# Side-chain swaps in a minibinder against a HigA family antidote protein

The target is the addiction module antidote protein of the HigA family from a candidate division SR1 bacterium.

Target sequence: MKYEHPGVGLEMTLDNLNISQKQFAEIVGKSPTEVNHIINGRRAITPDWAFRICAVFGGKPSVWLSLQAKYDEQEYKNSLKYPQFLEIQKKAKKLIPSFA

Starting minibinder sequence: EEEPDEDDGPESAEEREERREREKARALRRFLRILEWFRGTLVNFAKDMRSDEDSEEYFDLYDFFREMIERALAKLDEAASR

Structure prediction before any mutation:
């Protein structure tokens, strides 16, 4: 595994600042269950989540989105869908030989 | 030594020292965990970089981790100085 789910970063940030998941959920207008799902990697950090996180802690929402994108790309490569990507790539190379 | 006192009584000198050691250990584990995540993420990102746009993203990721590491180090210093 090259990239961890960015929810671990939310957990670490809360721990660094001594803020509980419940306190954070209250501040951002979400439930503690939703926060827990982000932290455990069961739910993606969407743009909405990235902005809510940064509204509290500062920083750039794009960083959270980049971490999520790297994780999602990794998970796709490890999924049963990856052979479909390779097949599309082969077809594209035949259509546009200069890409070969 | 006597059993730890869990009641409302004041913390003994021995109990205080044990608590301080546990706090130091916890702070160290947190710091090392963040370093592990930083190393794994940035090493892999550097291997995947292909453009100037990737360089800007790399720098933003570096700043993100630097701030998190600095906060964790400050907590470790606080635990060590108590």
């Amino acid at each position: 595994m090259k990239y961890e789910h960015p929810g671990v970063g939310l957990e670490m940030t809360l721990d660094n600042l001594n803020i509980s998941q419940k306190q954070f959920a209250e501040i951002v207008g979400k439930s503690p269950t939703e926060v827990n799902h982000i932290i455990n990697g069961r739910r993606a950090i969407t743009p909405d989540w990235a902005f809510r996180i940064c509204a509290v802690f500062g920083g750039k929402p794009s960083v959270w989105l980049s971490l999520q994108a790297k994780y999602d790309e990794q998970e796709y490569k490890n999924s049963l869908k990856y052979p479909q990507f390779l097949e599309i790539q082969k077809k594209a190379k035949k259509l546009i030989p200069s890409f070969a | 030594e006597e059993e730890p006192d869990e009641d409302d009584g004041p913390e003994s000198a021995e109990e205080r020292e044990e608590r301080r050691e546990r706090e130091k250990a916890r702070a160290l584990r947190r710091f090392l965990r963040i370093l592990e995540w930083f190393r794994g993420t940035l090493v892999n990102f550097a291997k995947d970089m292909r453009s100037d746009e990737d360089s800007e993203e790399y720098f933003d990721l570096y700043d993100f981790f630097r701030e998190m590491i600095e906060r964790a180090l400050a907590k470790l210093d606080e635990a060590a100085s108590r």

All structures, and whether each swap strengthens or weakens binding, are computed predictions that no experiment has checked.

## Trp37Tyr

In the starting design, which serves as the first parent sequence, Trp37 of binder helix 2 lies against target Glu4, Val8, Gly9, Met12 and Leu67. Swapping it for tyrosine is disfavored by the calculation. The smaller ring keeps target Val8, Gly9 and Met12 but loses Glu4 and Leu67, so it probably covers this largely nonpolar patch less completely.

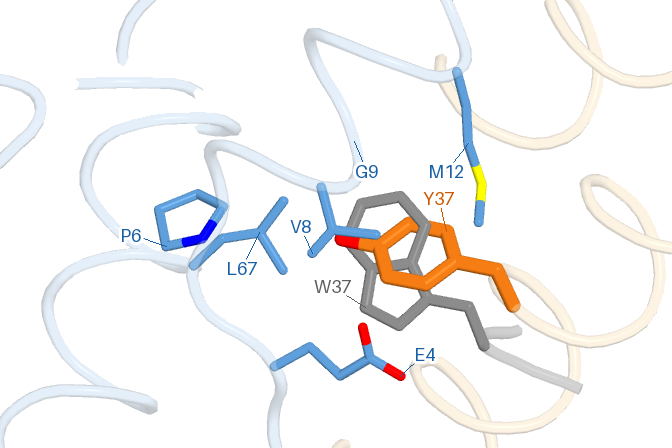
Binder Trp37Tyr, with the old side chain in gray, the new one in orange, and target residues including Glu4, Val8, Met12 and Leu67 in blue. Only one of the repeated predictions is pictured each time, with dashes for its possible hydrogen bonds; some don't hold up in repeat predictions, and the text doesn't count them.

## Gly40Pro + Asp60Ser

Binder Gly40, in helix 2, only grazes target Lys2, while Asp60, in helix 3, forms a salt bridge with target Lys60. This candidate is predicted to be very harmful, and it cannot be placed reliably on the target. Proline may distort the helix and serine lacks the charge for a salt bridge, but their effects cannot be separated.

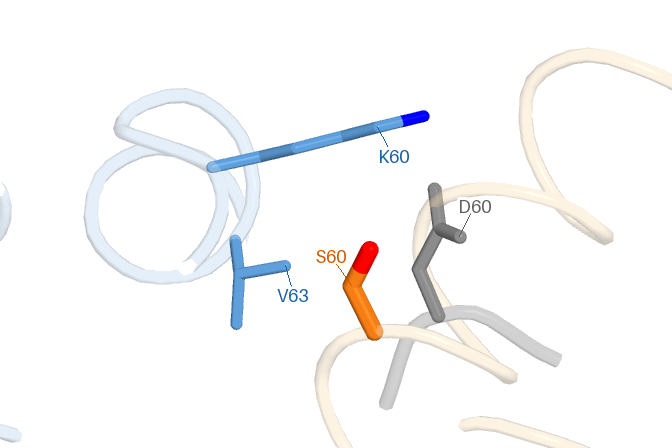
Binder Asp60Ser beside target Lys60 and Val63.

## Met68Asn + Lys75Glu

In binder helix 3, Met68 rests on target Met12 and hydrogen-bonds through its backbone to Asn16. Binder Lys75 touches target Asn16 and hydrogen-bonds to Asn18. The calculation strongly disfavors the pair and yields no dependable binding mode. Lost nonpolar packing, the reversed charge, or both could be responsible.

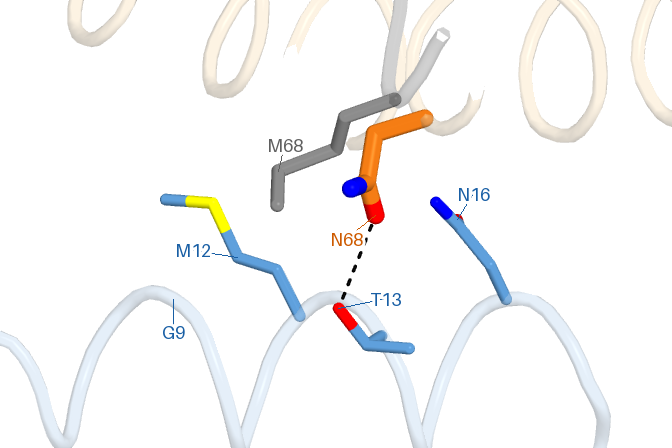
Binder Met68Asn with target Gly9, Met12, Thr13 and Asn16.

## Thr41Met + Phe45Gln

Both swaps fall in binder helix 2. Thr41 contacts target Tyr3, and Phe45 lies against target Lys70 while its backbone hydrogen-bonds to Tyr3. The predicted effect is very harmful, leaving the position of the binder uncertain. Methionine may crowd the site, or glutamine may be a poor substitute for an aromatic surface.

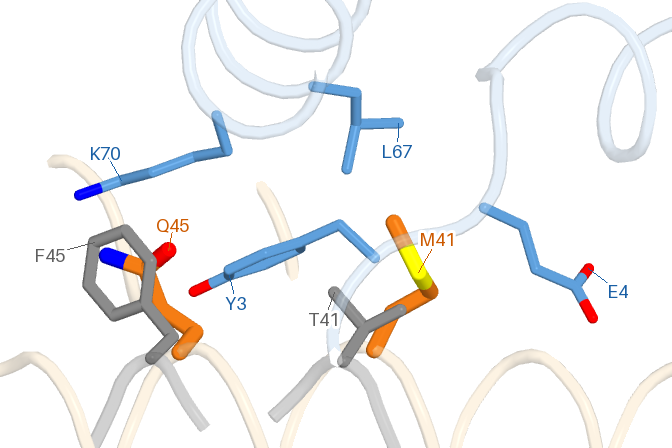
Binder Thr41Met + Phe45Gln near target Tyr3, Glu4, Leu67 and Lys70.

## Met68His

Here binder Met68, the neighbor of target Met12 and Asn16, is changed alone. Histidine is disfavored by the calculation, and the modelled complex is too uncertain to assign new contacts. A rigid, polar ring probably fits this site less well than a flexible, nonpolar chain.

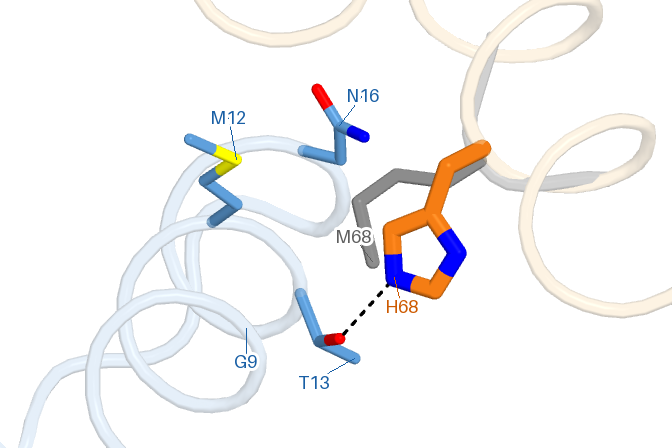
Binder Met68His with target Gly9, Met12, Thr13 and Asn16.

## Arg30Tyr + Ile34Met + Trp37Tyr + Gly40Arg

Along binder helix 2, Arg30 forms a salt bridge with target Asp15, Ile34 touches target Met12, Trp37 covers the patch around target Val8 and Gly9, and Gly40 brushes target Lys2. Together the swaps are predicted to be helpful, and this candidate becomes the parent sequence.

Binder Tyr30 lies against target Asp15 and bonds through its backbone to Asn16. Binder Met34 reaches target Asn16 as well as Met12, Tyr37 keeps target Val8, Gly9 and Met12, and Arg40 gains a salt bridge with target Glu4. Since Trp37Tyr alone is disfavored, the other swaps plausibly compensate for it, although none can be credited individually.

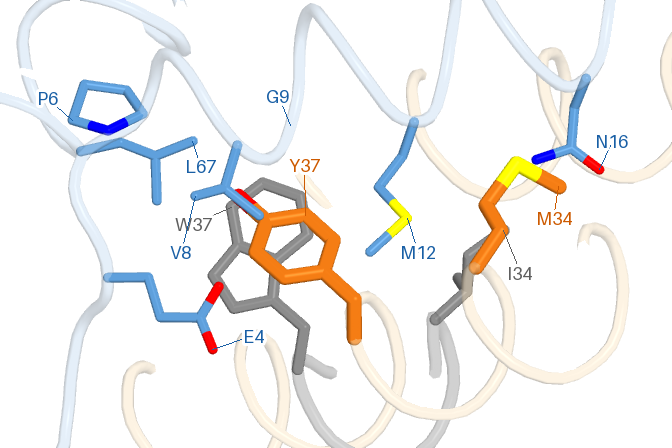
Binder Trp37Tyr + Ile34Met among target residues including Glu4, Val8, Met12 and Asn16.

## Arg71His

In the parent sequence, Arg71 of helix 3 hydrogen-bonds to the backbone of target Phe57. Histidine here is predicted to be harmful. It settles against target Leu17, apparently too short to keep that bond, and the backbones of binder Tyr30 and Phe31 also lose their bonds to target Asn16.

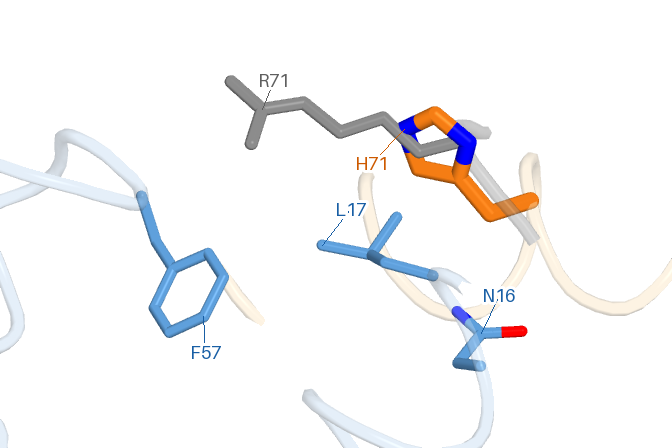
Binder Arg71His beside target Asn16, Leu17 and Phe57.

## Ala27Asn + Leu61Met

Binder Ala27, in helix 2, has no lasting contact with the target, whereas Leu61, in helix 3, touches target Leu67. The calculation favors this candidate, and both swaps are carried forward. Binder Met61 spans target Val63 and Leu67, while Asn27 only skims target Asn16. The broader hydrophobic contact is the likelier explanation, but neither swap is tested alone.

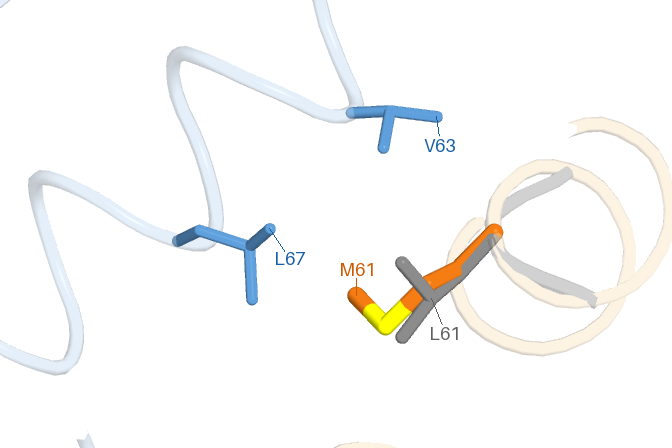
Binder Leu61Met with target Val63 and Leu67.

## Tyr30Phe + Phe45Lys

Binder Tyr30 rests on target Asp15 and Phe45 on target Lys70, and their backbones bond to target Asn16 and Tyr3, respectively. The combination is strongly disfavored, with no trustworthy arrangement of the complex. A new positive charge may repel target Lys70, though the missing tyrosine hydroxyl could also matter.

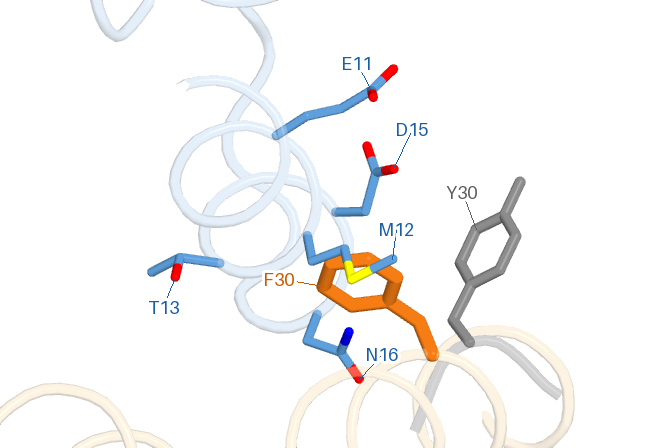
Binder Tyr30Phe, laid onto the pose of the parent sequence, near target Met12, Asp15 and Asn16.

## Phe45Leu + Met68Arg

Binder Phe45 contacts target Tyr3 and Lys70, and Met68 now sits against target Thr13 and Phe57. These swaps are predicted to be very harmful. Binder Leu45 retains the contacts of phenylalanine, but Arg68 merely grazes target Gly58, and the binder shifts, with helix 2 losing contacts to target Asn16. This suggests that a charge is poorly accommodated at position 68, without excluding a cost from leucine.

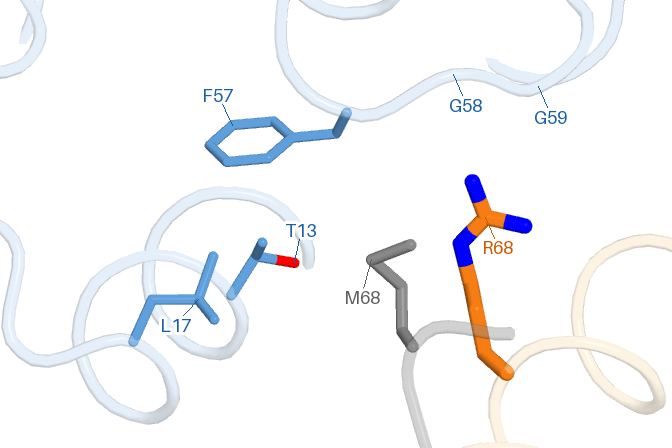
Binder Met68Arg near target Thr13, Leu17, Phe57 and Gly58.

## Lys75Arg

Toward the end of binder helix 3, Lys75 leans on target Leu17. Arginine is predicted to be harmless but brings no clear benefit, so the parent sequence keeps lysine. The new side chain touches target Asn18 as well as Leu17, and the two long, positive residues seem interchangeable here.

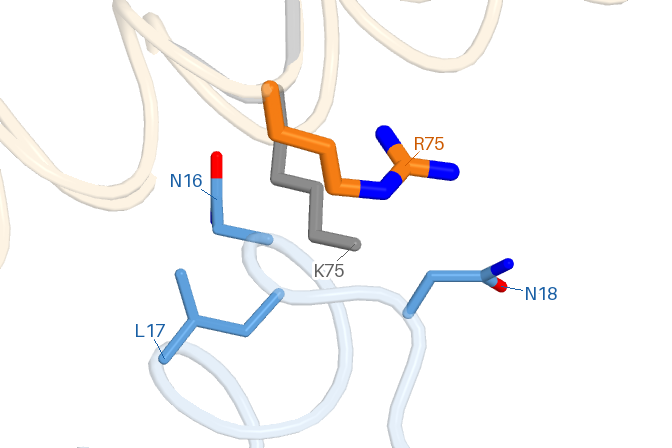
Binder Lys75Arg beside target Asn16, Leu17 and Asn18.

## Phe64Leu

Binder Phe64, in helix 3, contacts target Phe57, Gly58 and Trp64. The calculation is essentially indifferent to leucine, and the swap is not retained. Leucine meets target Val63 and Trp64, probably exchanging one hydrophobic fit for a comparable one.

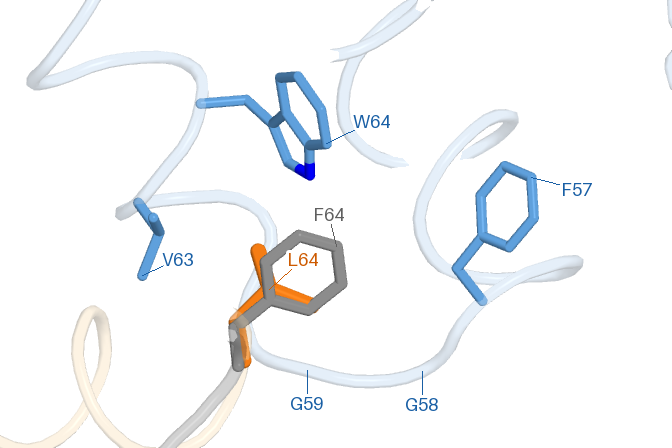
Binder Phe64Leu among target Phe57, Gly58, Val63 and Trp64.

## Ala72Phe

The small Ala72 of binder helix 3 lies against target Asn16. Phenylalanine is strongly disfavored by the calculation. It still touches that asparagine, and nearby binder residues even gain contacts, so the contacts do not explain the result. One possibility is that there is too little room for the ring.

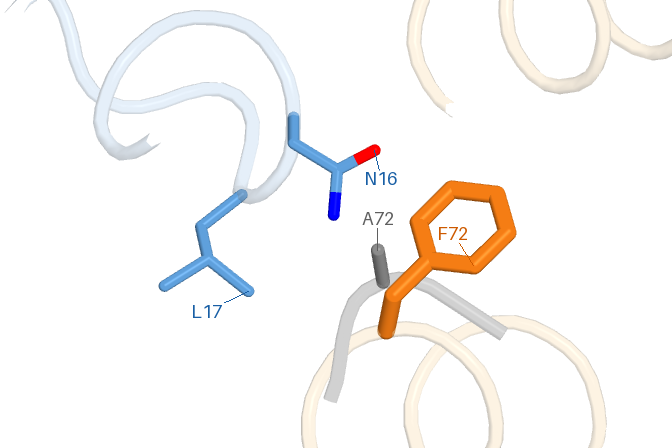
Binder Ala72Phe with target Asn16 and Leu17.

## Phe31Val

Binder Phe31, in helix 2, hydrogen-bonds through its backbone to target Asn16. Valine is predicted to be very harmful. It makes no persistent target contact, binder Tyr30 also loses its bond to target Asn16, and binder Met68 parts from target Phe57. The ring may help to hold the binder's helices in position, a role for which a small, β-branched residue is less suited.

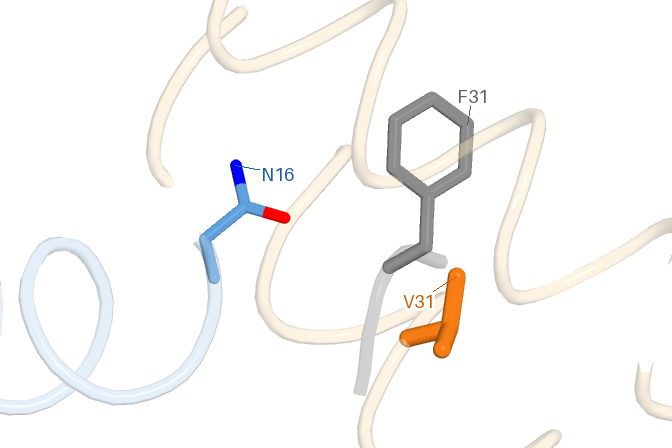
Binder Phe31Val beside target Asn16.

## Tyr30Arg

Binder Tyr30 touches target Asp15 and bonds through its backbone to Asn16. Restoring the starting arginine is favored by the calculation and gives the new parent sequence.

Binder Arg30 keeps those interactions, lies along target Asn16, and adds hydrogen bonds to target Asn18 and the backbone of Asp15. Its reach and its hydrogen-bond donors appear to suit this polar stretch, which suggests that the earlier Arg30Tyr was carried along by the swaps made with it.

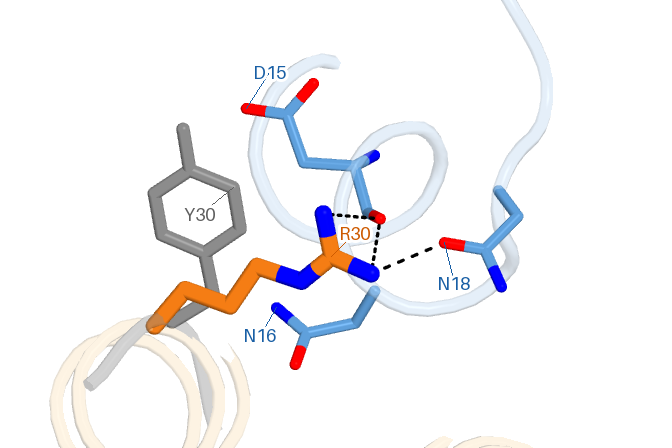
Binder Tyr30Arg with target Asp15, Asn16 and Asn18.

## Met49Ile + Glu57Thr

Binder Met49 lies in a loop without regular target contact, and Glu57, in helix 3, hydrogen-bonds to target Ser66. The pair is predicted to be helpful and enters the parent sequence.

Binder Ile49 still has no stable partner, and Thr57 only brushes target Ser62, Val63 and Ser66. Elsewhere, binder Thr41 and Phe45 gain contacts with target Leu67 and Ser66, respectively, while binder Asp48 loses a salt bridge to target Lys70. Helix 2 may seat more closely, but the contacts offer no clear explanation.

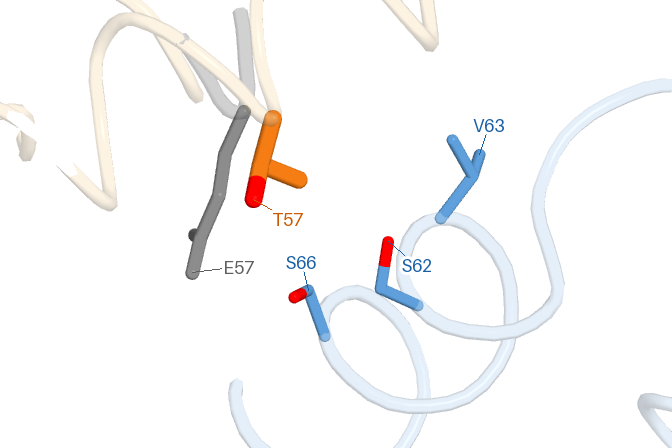
Binder Glu57Thr near target Ser62, Val63 and Ser66.

## Arg30Lys + Phe45Arg + Asp48Glu + Met61Arg

Binder Arg30 bonds to target Asp15, Asn16 and Asn18, and Phe45 contacts target Tyr3, Ser66 and Lys70. Binder Asp48 pairs with target Lys2 and hydrogen-bonds to Tyr3, while Met61 covers target Val63 and Leu67. The calculation strongly disfavors this candidate and finds no convincing placement for it. Replacing two hydrophobic residues with arginine is a plausible cause, although the conservative swaps may also disturb polar contacts.

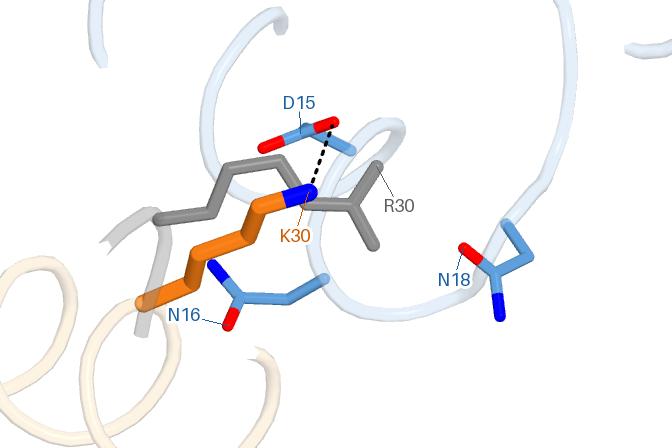
Binder Arg30Lys beside target Asp15, Asn16 and Asn18.

## Arg30Phe + Asp60Phe

Binder Arg30 supplies the hydrogen bonds around target Asn16, and Asp60 rests against target Lys60. Phenylalanine at both positions is predicted to be very harmful. Binder Phe30 touches target Met12, Asp15 and Asn16 without hydrogen-bonding, and Phe60 stays against target Lys60. Packing alone seems unable to replace polar complementarity, though the share of each swap is unknown.

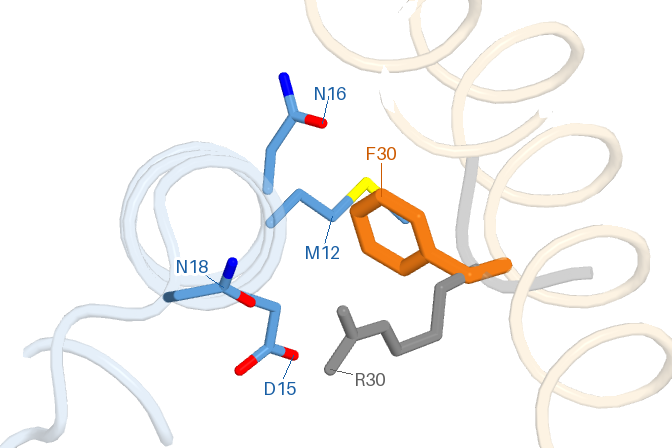
Binder Arg30Phe with target Met12, Asp15, Asn16 and Asn18.

## Phe45Glu + Asp48Thr

Binder Phe45 lies on target Ser66 and Lys70, binder Asp48 forms a salt bridge with target Lys2, and both hydrogen-bond to target Tyr3. This candidate is strongly disfavored by the calculation. Both new residues engage target Lys70, Glu45 by a salt bridge and Thr48 by a hydrogen bond. These gains apparently fail to offset the lost aromatic packing and the lost bonds to target Lys2 and Tyr3.

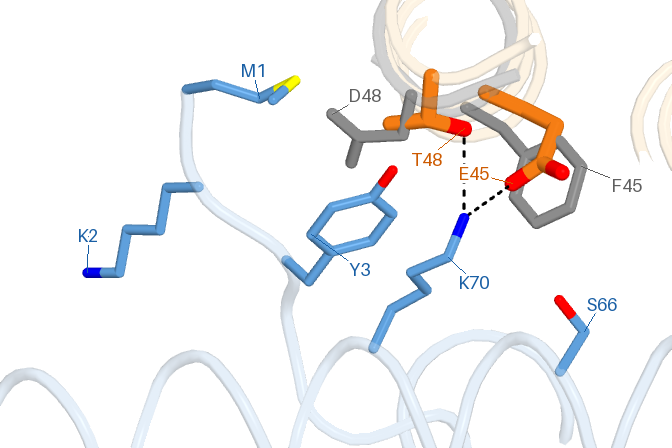
Binder Phe45Glu + Asp48Thr near target Lys2, Tyr3, Ser66 and Lys70.

## The final design and the preferences of the target

The best design overall is the candidate that introduces Met49Ile + Glu57Thr. It differs from the start by Ala27Asn + Ile34Met + Trp37Tyr + Gly40Arg + Met49Ile + Glu57Thr + Leu61Met. The calculation strongly favors it over the starting design and models its interface with confidence.

Final sequence: EEEPDEDDGPESAEEREERREREKARNLRRFLRMLEYFRRTLVNFAKDIRSDEDSETYFDMYDFFREMIERALAKLDEAASR

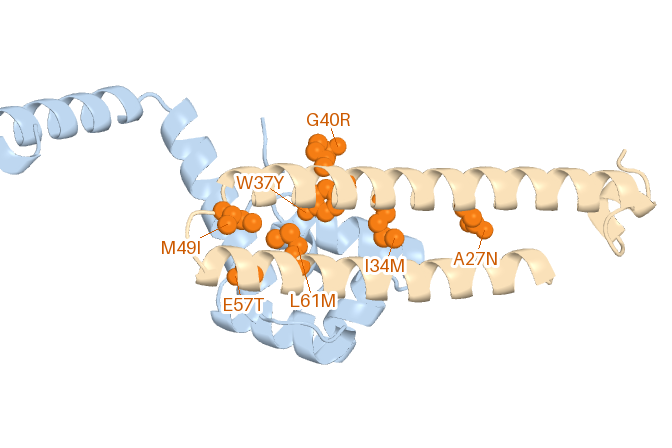
The whole final complex, with the target in pale blue, the binder in pale orange, and the side chains that differ from the start as orange spheres.

The predictions favor a binder whose helices 2 and 3 present a hydrophobic center with polar edges. In the center, binder Met34 and Tyr37 cover the target around Val8, Gly9 and Met12, although tryptophan is preferred at position 37 when compared alone. Binder Met61, Phe64 and Met68 cover target Thr13, Phe57, Val63, Trp64 and Leu67, and leucine serves about equally well at position 64.

At one edge, the calculation prefers arginine at binder position 30 for bonding around target Asp15, Asn16 and Asn18. It also favors binder Phe31 and Arg71, a small residue at 72, and either lysine or arginine at 75. At the other edge, binder Arg40 and Asp48 complement the charges of target Glu4 and Lys2, Asn44 bonds to target Lys2 and Tyr3, and Phe45 lies on target Ser66 and Lys70.

The predictions argue against polar or charged residues at binder position 68, valine at 31, histidine at 71 and a bulky ring at 72. Every candidate that replaces binder Phe45 or Asp60, or introduces Pro40, Arg61 or Glu75, is strongly disfavored. These changes also warrant caution, although each appears only alongside other swaps.